# Antibody Fv designs against a Christensenella VRR-NUC domain-containing protein

Target, a VRR-NUC domain-containing protein from Christensenella (possibly a single domain of it): MKREAALERKLVREIEKIGGLCWKFTSPNTPGVPDRVCIMPDGAVVFVEMKAEFGRLSNIQKYRREQLKTRNADIRIVKGETALVEFIAEVQKRYAV

Starting Fv, numbered sequentially along each chain: VH: EVQLQQSGAELVKPGASVKLSCTASGFKNPYYAIHWVKQRPEKGLEWIGRIRPVDGETKYDPKFQDKATITADTSSNTAYLQLSSLTSEDTAVYYCAGGRLTLILYWGQGTTLTVSS VL: DIQMTQSPASLSASVGETVTITCRASGNINYNLAWYQQKQGKSPQLLVYNAYFLADGVPSRFSGSGSGTQYSLKINSLQPEDFGSYYCQHHDDDPLTFGGGTKLEIK

A model of the two together, with the target as the first chain:
Amino acid sequence: MKREAALERKLVREIEKIGGLCWKFTSPNTPGVPDRVCIMPDGAVVFVEMKAEFGRLSNIQKYRREQLKTRNADIRIVKGETALVEFIAEVQKRYAV
Amino acid sequence: EVQLQQSGAELVKPGASVKLSCTASGFKNPYYAIHWVKQRPEKGLEWIGRIRPVDGETKYDPKFQDKATITADTSSNTAYLQLSSLTSEDTAVYYCAGGRLTLILYWGQGTTLTVSS
Amino acid sequence: DIQMTQSPASLSASVGETVTITCRASGNINYNLAWYQQKQGKSPQLLVYNAYFLADGVPSRFSGSGSGTQYSLKINSLQPEDFGSYYCQHHDDDPLTFGGGTKLEIK
């Protein structure tokens, strides 16, 4: 749990380094939405759910993920440091300078 | 392809100031940064600072805060490094380098600065 | 502010050997480590970023590793063109400091 917060801070910083925005995402009447919404330099929207290495999605989070997927929204589940490094590398390559 | 073209060698006297330039081309992402790096043979590479031209955001290594000023002119795609109150310790090759805000991907050819009486 | 300690300062090895260069950061840099190669009289070139990722065109005999504060560059099967200086630099948060460098000389 404490590691999840550290991973989330790294995500936010790495998205900002490429010119993106990475905001905390909440929906007061809609529980289980992803933790973060990222706006990429080209305007693309990527939802990110951060988890510690062995963290699990709750049932409501799984439901929200499927709602987003079926509407072709870009939703990513990033579990642990290795997955975060890989996600950041993917995004960096996509938005190369 | 990205290219970083630096201004030519400089020979200056102690106490003077100098302004080095770096013209960038080929960046596709407007959020690129231009970094400046000092190299003296016995000291290796030293990061001076960077600028992100799109919004002018600058950062410096504290050891260069009172020595260096980094600016950019977006209309000419040129970044500048101004060094003030020159001493023999400022004799070095100065690189401009570019890429992401915190990661250098490309290097210019270097500009030799010689500070000599 | 993060200080980078690079070792060894110099290294001699023969063609075909495997060498490892290390960098230690004074605090966690979260895999934000780059390695640069500088051949005599030339500008530096990026070899590795994000601790593990090879830059385009870099031969697979180069590999990066590490986590937290401890990182390494490994060069398998040294070739004559690998002679030169190597520098680490963290790319976590400002200031983006370099290690002291390693001069690799081929016997």

All structures and outcomes here were computed, and none was measured experimentally.

## Step 1: light D92Q

Light D92, in CDR-L3, hydrogen-bonded through its backbone to target K17, while its carboxylate lay near the like-charged target E14. The predicted effect of replacing it with glutamine was strongly negative, and the starting design remained the baseline. No reliable binding pose emerged. Removing a repulsion might have seemed helpful, but the aspartate may have shaped the loop or complemented nearby target lysines.

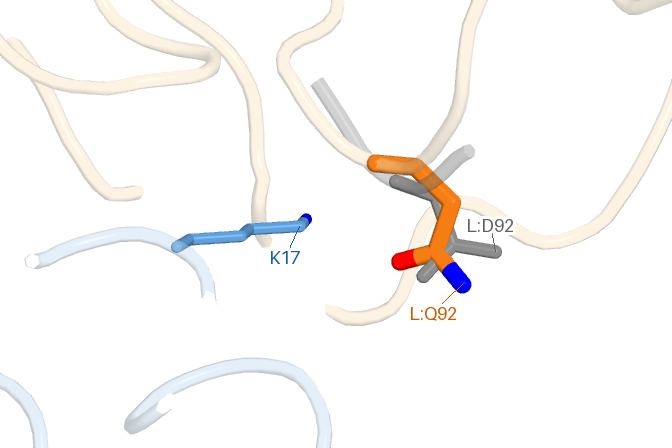
Light D92Q beside target K17, with the old side chain in gray, the new one in orange and target residues in blue. Only one of the repeated predictions is pictured each time, with dashes for its possible hydrogen bonds; the discussion ignores those that don't recur across predictions.

## Step 2: heavy T102E, light Y31K

Heavy T102, in CDR-H3, rested against target K17, and light Y31, in CDR-L1, lay on target E81 and V85. With both replaced, the modelled interface deteriorated sharply, and the pair was dropped. Each new charge had a potential opposite partner, yet the complex could not be modelled with confidence. Those pairings may not have compensated for lost packing, though the two effects could not be separated.

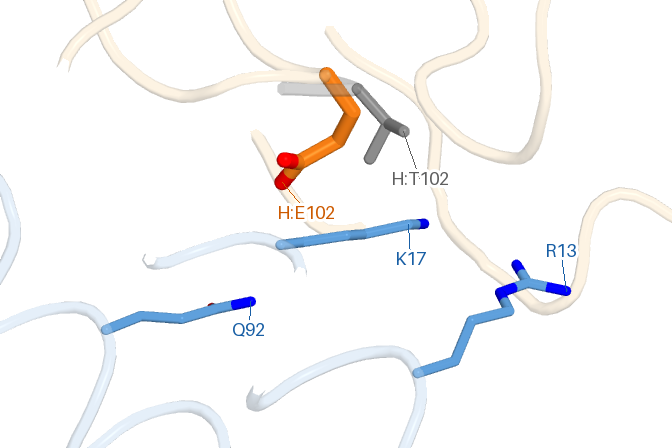
Heavy T102E with target R13, K17 and Q92.

## Step 3: heavy Y32F/R100K

Heavy Y32, in CDR-H1, contacted target V97, and heavy R100, in CDR-H3, lay against target Q92 and hydrogen-bonded to it. These conservative replacements were predicted to be highly deleterious and were not kept. The variant had no dependable pose, leaving it unclear whether the missing hydroxyl, the change of basic group or both mattered.

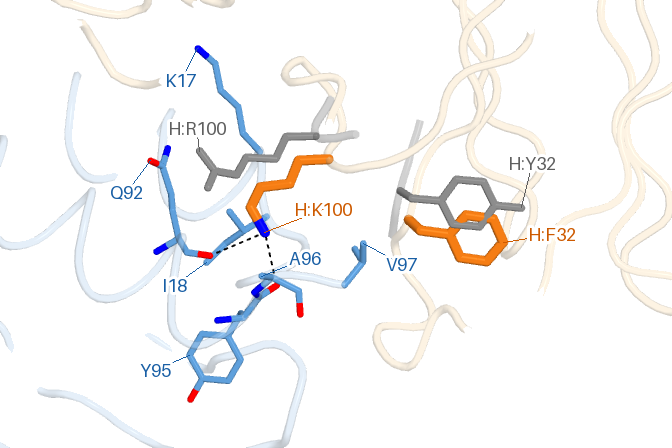
Heavy Y32F/R100K with target K17, I18, Q92, Y95, A96 and V97.

## Step 4: heavy N29L/G99N, light F53Y

Heavy N29, in CDR-H1, hydrogen-bonded to the backbone of target Y95 and made both packing contact and a backbone-to-backbone bond with target V97. Heavy G99, in CDR-H3, grazed V97, and light F53, in CDR-L2, covered target V85 and A89.

Together the replacements were expected to reduce affinity greatly, so the baseline stood. The placement of the Fv became uncertain. Leucine cannot reproduce asparagine's side-chain hydrogen bonds, but added bulk at heavy 99 or a hydroxyl near the nonpolar patch could also have contributed.

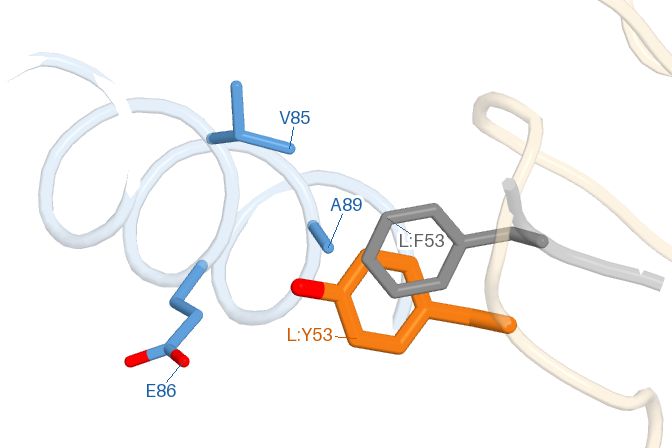
Light F53Y with target V85, E86 and A89.

## Step 5: heavy L101K

Heavy L101, in CDR-H3, packed against target K17. A lysine here had a strongly negative predicted effect and was discarded. No credible pose was found. Leucine can lie along the hydrocarbon stem of a lysine, whereas the replacement probably brought an unwelcome charge to an already basic stretch of helix.

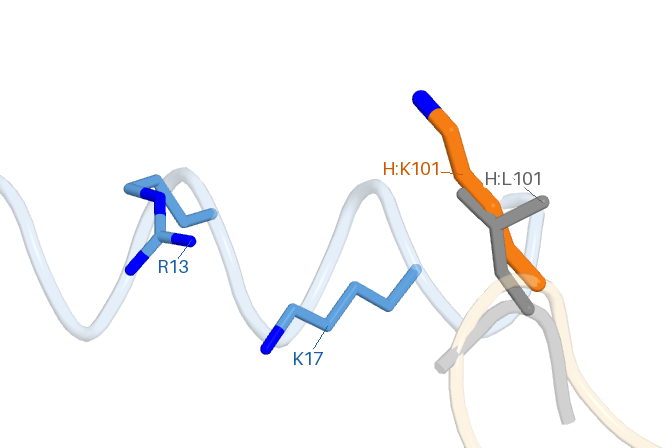
Heavy L101K with target R13 and K17.

## Step 6: heavy F27I

Heavy F27, in CDR-H1, touched V97, the last residue of the target sequence. Isoleucine was predicted to be deleterious, though less so than the preceding replacements, and phenylalanine stayed. The resulting pose was too uncertain to interpret. An aromatic ring here often supports the fold of CDR-H1, which may have mattered more than the contact itself.

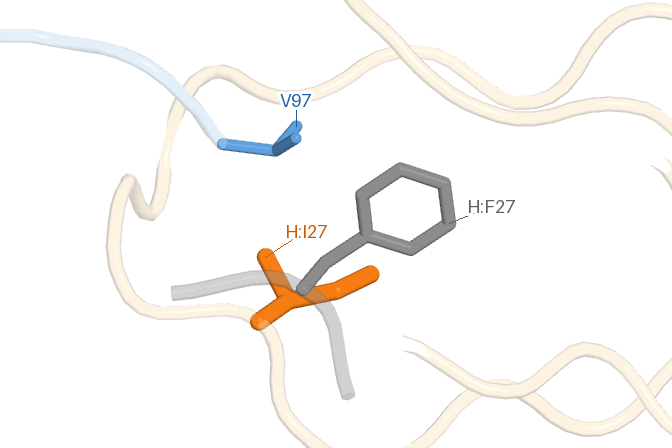
Heavy F27I with target V97.

## Step 7: heavy Y106K

Heavy Y106, at the end of CDR-H3, only brushed target V97. Its replacement was predicted to be neutral and was not carried forward. The lysine found no lasting partner on the target. Heavy V2 gained contact with V97 as heavy Y32 lost it, and heavy N29 reached target P41 and the backbone of I18. This edge of the interface seemed able to rearrange at little cost.

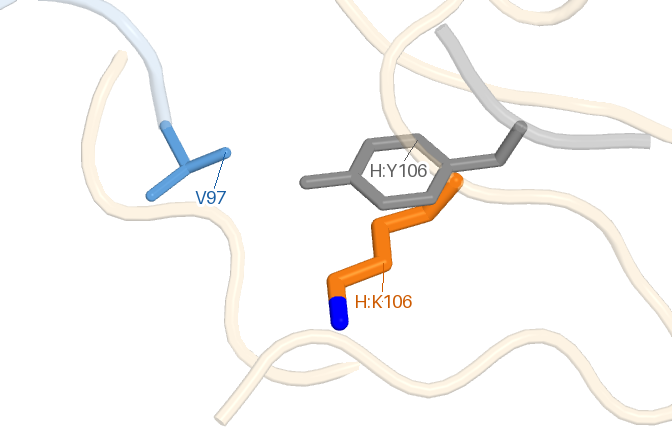
Heavy Y106K with target V97.

## Step 8: light Y31K/D93Q

Light Y31 sat on target E81 and V85, while light D93, in CDR-L3, formed a salt bridge with target R13. The modelled interface deteriorated severely, and the baseline was unchanged. The Fv could not be placed reliably. Losing both an aromatic contact and a charge pair was a plausible cause. Light Y31K had now appeared in two unfavorable variants, though never alone.

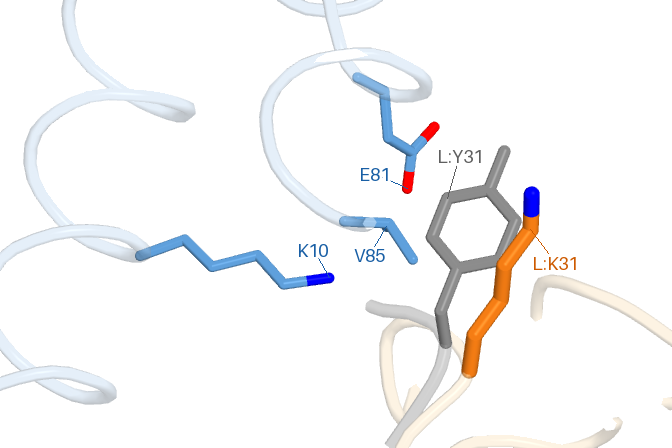
Light Y31K with target K10, E81 and V85.

## Step 9: heavy G26E, light H91D

Heavy G26, in CDR-H1, made marginal contact with target V97, and the backbone of light H91, in CDR-L3, hydrogen-bonded to target K17. A large loss of affinity was expected from this pair, and it was set aside. No trustworthy pose remained, and the old contacts offered little explanation. Either replacement might have altered the conformation of its loop.

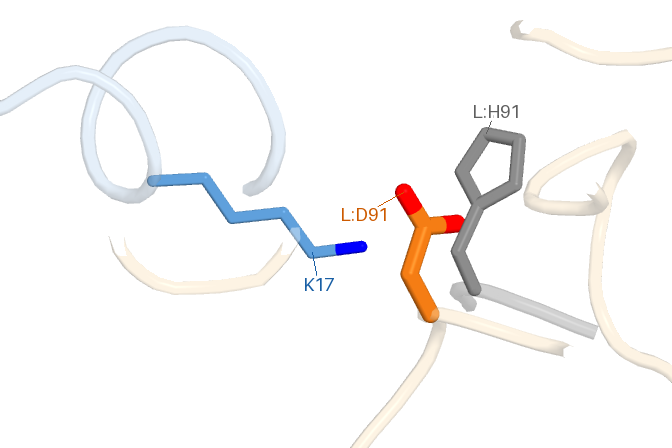
Light H91D with target K17.

## Step 10: heavy N29G, light D92Y

Heavy N29 bonded to the backbone of target Y95 and V97, and light D92 lay near target E14 with its backbone bonded to K17. The predicted effect was strongly negative, so neither replacement was adopted. The binding mode was unresolved. Glycine removed a polar side chain, and tyrosine removed the same carboxylate whose loss had been costly in step 1, so either could have been responsible.

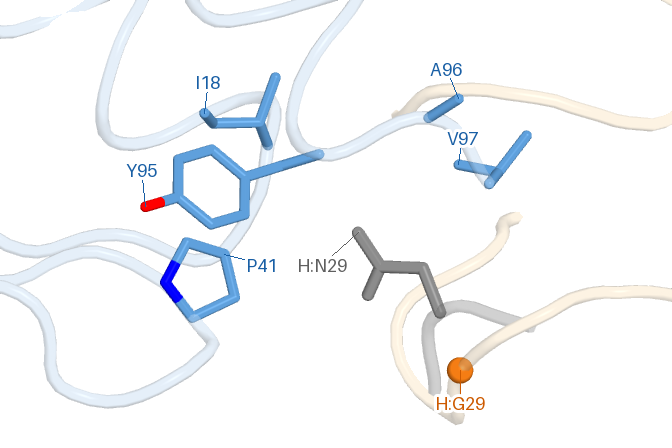
Heavy N29G, laid onto the earlier design's pose, with target I18, P41, Y95, A96 and V97.

## Step 11: light N30W/Y31F/A51G

Light N30, in CDR-L1, touched target K10 and hydrogen-bonded to it through the backbone. Light Y31 lay on target E81 and V85, and light A51, in CDR-L2, had no persistent target contact. The modelled interface improved greatly, and this variant became the baseline.

Light W30 spread across target K2, A6, L7, K10 and E81, while light F31 kept the tyrosine's contacts and light G51 stayed clear of the target. Light Y52 also gained a hydrogen bond to target E86, and light D92 a salt bridge with K10. A broad indole suits a surface of small nonpolar residues and lysine stems, making the tryptophan a likely contributor, but none of the three replacements was tested alone.

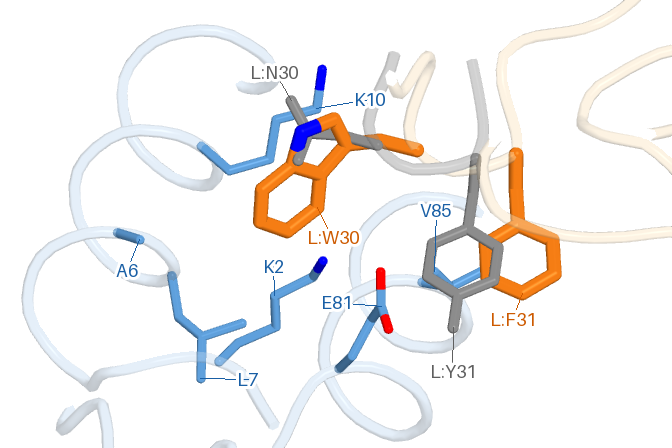
Light N30W/Y31F with target K2, A6, L7, K10, E81 and V85.

## Step 12: heavy F27Y/K28I/T102E

Heavy F27 contacted target V97, heavy K28 made a backbone-to-backbone hydrogen bond with that residue, and heavy T102 leaned on target K17. The combination was predicted to be very deleterious, and the step 11 baseline was retained. No pose could be assigned with confidence. Heavy T102E was shared with step 2, casting suspicion on the glutamate, although the CDR-H1 changes could equally have been at fault.

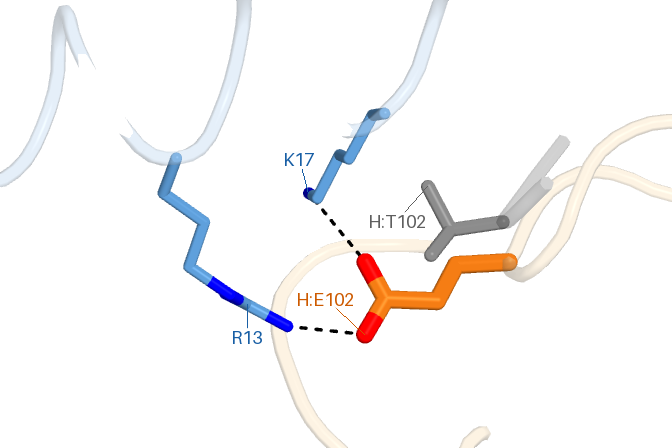
Heavy T102E with target R13 and K17.

## Step 13: heavy L101D/T102Y, light D93Y

Heavy L101 and T102 both lay against target K17, and light D93 was paired with target R13. These replacements were expected to reduce affinity substantially and were rejected.

Heavy Y102 still packed against K17, but heavy D101 hardly reached it, and light Y93 only skimmed R13. Heavy R100 gained contacts with target I18 and Y95, including a hydrogen bond to the I18 backbone. Meanwhile, heavy Y31 lost target G19 and P41, and heavy Y32 lost V97. The missing leucine packing and salt bridge probably both counted. Taken with step 5, this suggested that heavy 101 suited a nonpolar side chain better than either charge.

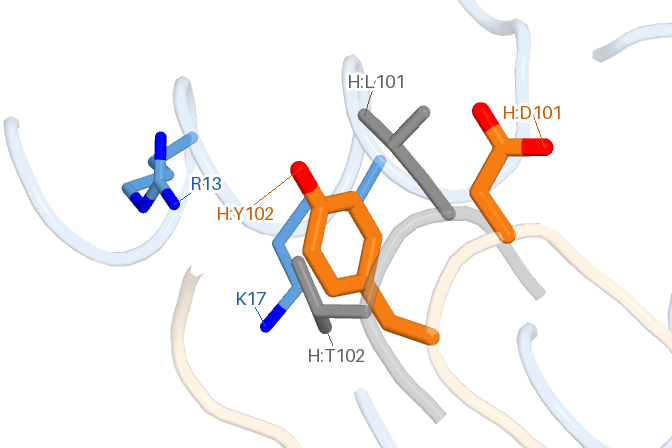
Heavy L101D/T102Y with target R13 and K17.

## Step 14: heavy G99Q, light N32I

Heavy G99 lay just within reach of target V97, and light N32, in CDR-L1, hydrogen-bonded to target E14. The modelled interface deteriorated markedly, leaving the baseline in place. The prediction did not settle on a reliable pose. Isoleucine would have put a nonpolar group beside a carboxylate, and glutamine may have crowded the base of CDR-H3, but neither effect was isolated.

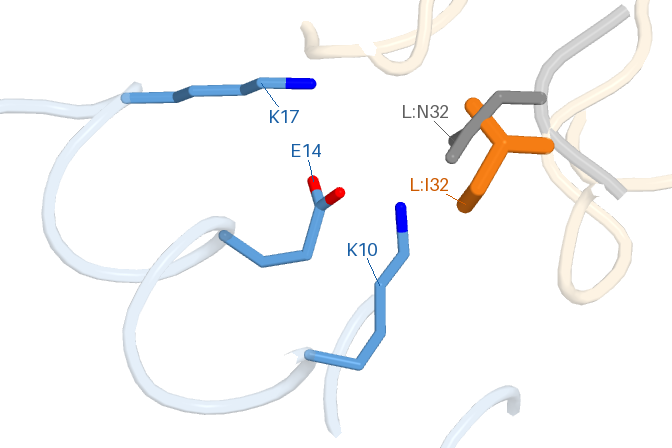
Light N32I with target K10, E14 and K17.

## Step 15: heavy R100N

Heavy R100 packed against target Q92 and hydrogen-bonded to it. Asparagine was predicted to be beneficial, and this variant took over as the baseline.

Heavy N100 settled against target K17 and I18 instead. Heavy N29 gained contact with target P41 and a hydrogen bond to the I18 backbone, while packing on target V97 passed from heavy F27, N29 and Y32 to heavy K28. The arginine's bond to Q92 was thus dispensable. A short, neutral side chain probably fitted better near K17 than a long, positive one, a reading also compatible with the lysine variant in step 3.

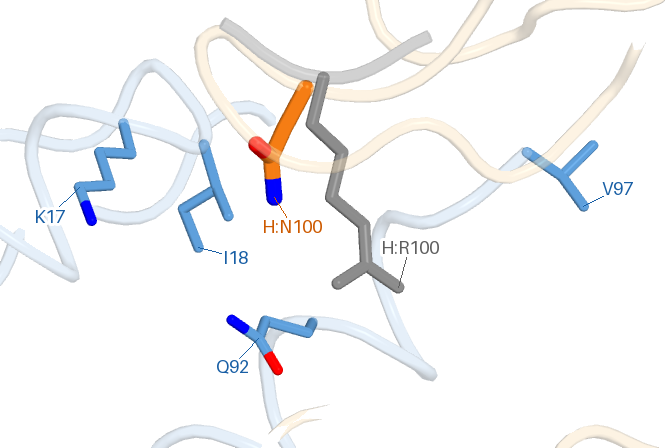
Heavy R100N with target K17, I18, Q92 and V97.

## Step 16: light D94E

Light D94, in CDR-L3, had no steady partner on the target. Lengthening it to glutamate left the predicted affinity about the same, and the baseline did not change. Light E94 formed a salt bridge with target R13, and heavy Y106 gained contact with target A96. Because light D93 already paired with R13, another bridge to that arginine may have added little.

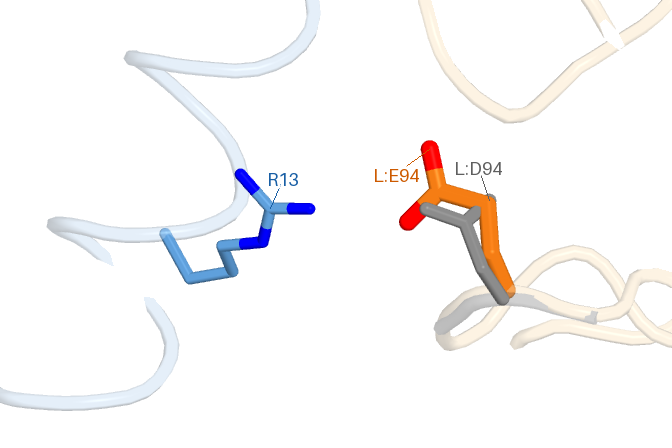
Light D94E with target R13.

## Step 17: heavy T102S, light N32T

In this baseline, heavy T102 both packed against target K17 and hydrogen-bonded to it, and light N32 was bonded to target E14. The predicted effect was neutral, and the pair was not retained. Heavy S102 preserved both interactions, suggesting that a small hydroxyl-bearing residue sufficed. Light T32 only grazed target K10 and E14, so the asparagine's hydrogen bond appeared nonessential, at least in this combination.

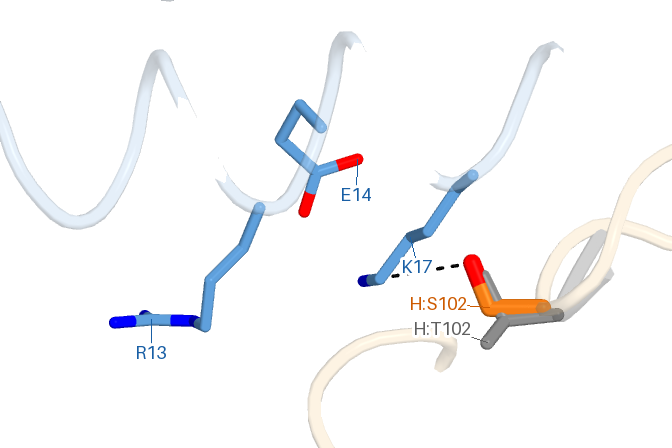
Heavy T102S with target R13, E14 and K17.

## Step 18: light Y52R/D94E

Light Y52, in CDR-L2, now rested on target V85, while light D94 still made no lasting target contact. The pair was expected to enhance affinity and became the new baseline.

Light R52 formed a salt bridge with target E86, light E94 formed one with R13, and light N32 gained a hydrogen bond to K10. Since D94E alone had been neutral on the same baseline, the gain probably came from the arginine complementing this acidic part of the helix, although the two replacements may have cooperated.

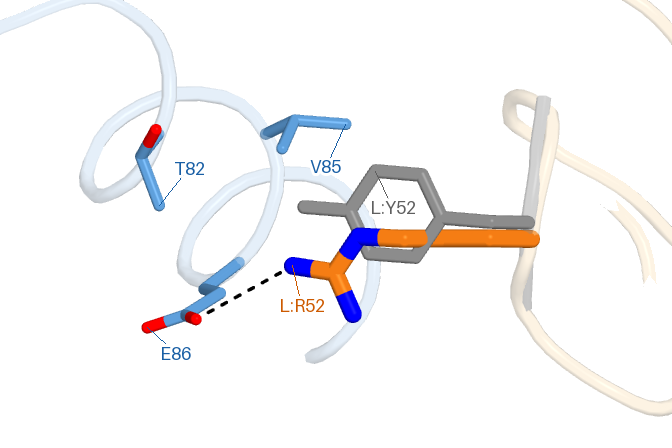
Light Y52R with target T82, V85 and E86.

## The resulting design

The step 18 variant was the best overall, carrying heavy R100N and light N30W/Y31F/A51G/Y52R/D94E. Its modelled interface was much improved over the start and was predicted with confidence.

Final Fv: VH: EVQLQQSGAELVKPGASVKLSCTASGFKNPYYAIHWVKQRPEKGLEWIGRIRPVDGETKYDPKFQDKATITADTSSNTAYLQLSSLTSEDTAVYYCAGGNLTLILYWGQGTTLTVSS VL: DIQMTQSPASLSASVGETVTITCRASGNIWFNLAWYQQKQGKSPQLLVYNGRFLADGVPSRFSGSGSGTQYSLKINSLQPEDFGSYYCQHHDDEPLTFGGGTKLEIK

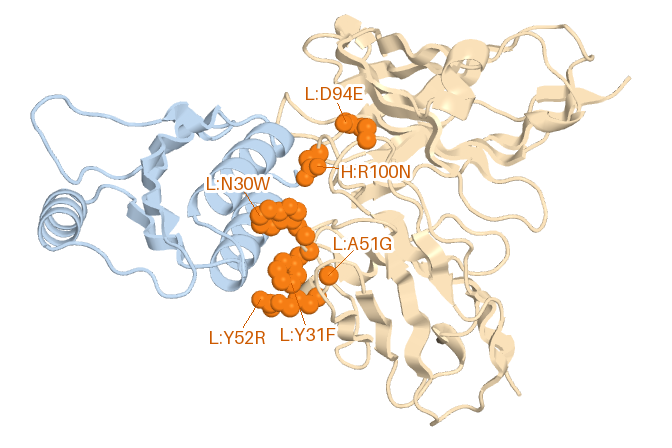
The final complex, with the target in pale blue, the binder in pale orange and side chains differing from the start as orange spheres.

## What the predictions favor

Along the target helix bearing K10, R13 and K17, the predictions favored acidic residues at light 92 and 93, with glutamate at light 94 an optional addition. Target K17 was a focus of the interface, bonded by the backbones of light H91, light D92 and heavy L101. Around it, the preferred side chains were short and neutral at heavy 100, nonpolar at heavy 101, and small and hydroxyl-bearing at heavy 102.

The best designs also placed aromatics on the target's hydrocarbon surfaces: light W30 over A6, L7 and the neighboring lysines, light F31 over E81 and V85, and light F53 over V85 and A89. Arginine at light 52 complemented target E86, and light D56 paired with target K93. At the target's C-terminal end, heavy K28 and N29 supplied hydrogen bonds to the backbone, with heavy F27 possibly supporting their loop.

The clearest replacements to avoid, each predicted to be deleterious alone, were light D92Q, heavy L101K and heavy F27I. Replacing heavy N29, heavy G99 or light D93, enlarging heavy 102 and putting lysine at light 31 were also disfavored, but only in combinations. A nearby opposite charge was not reason enough to give up an existing packing contact.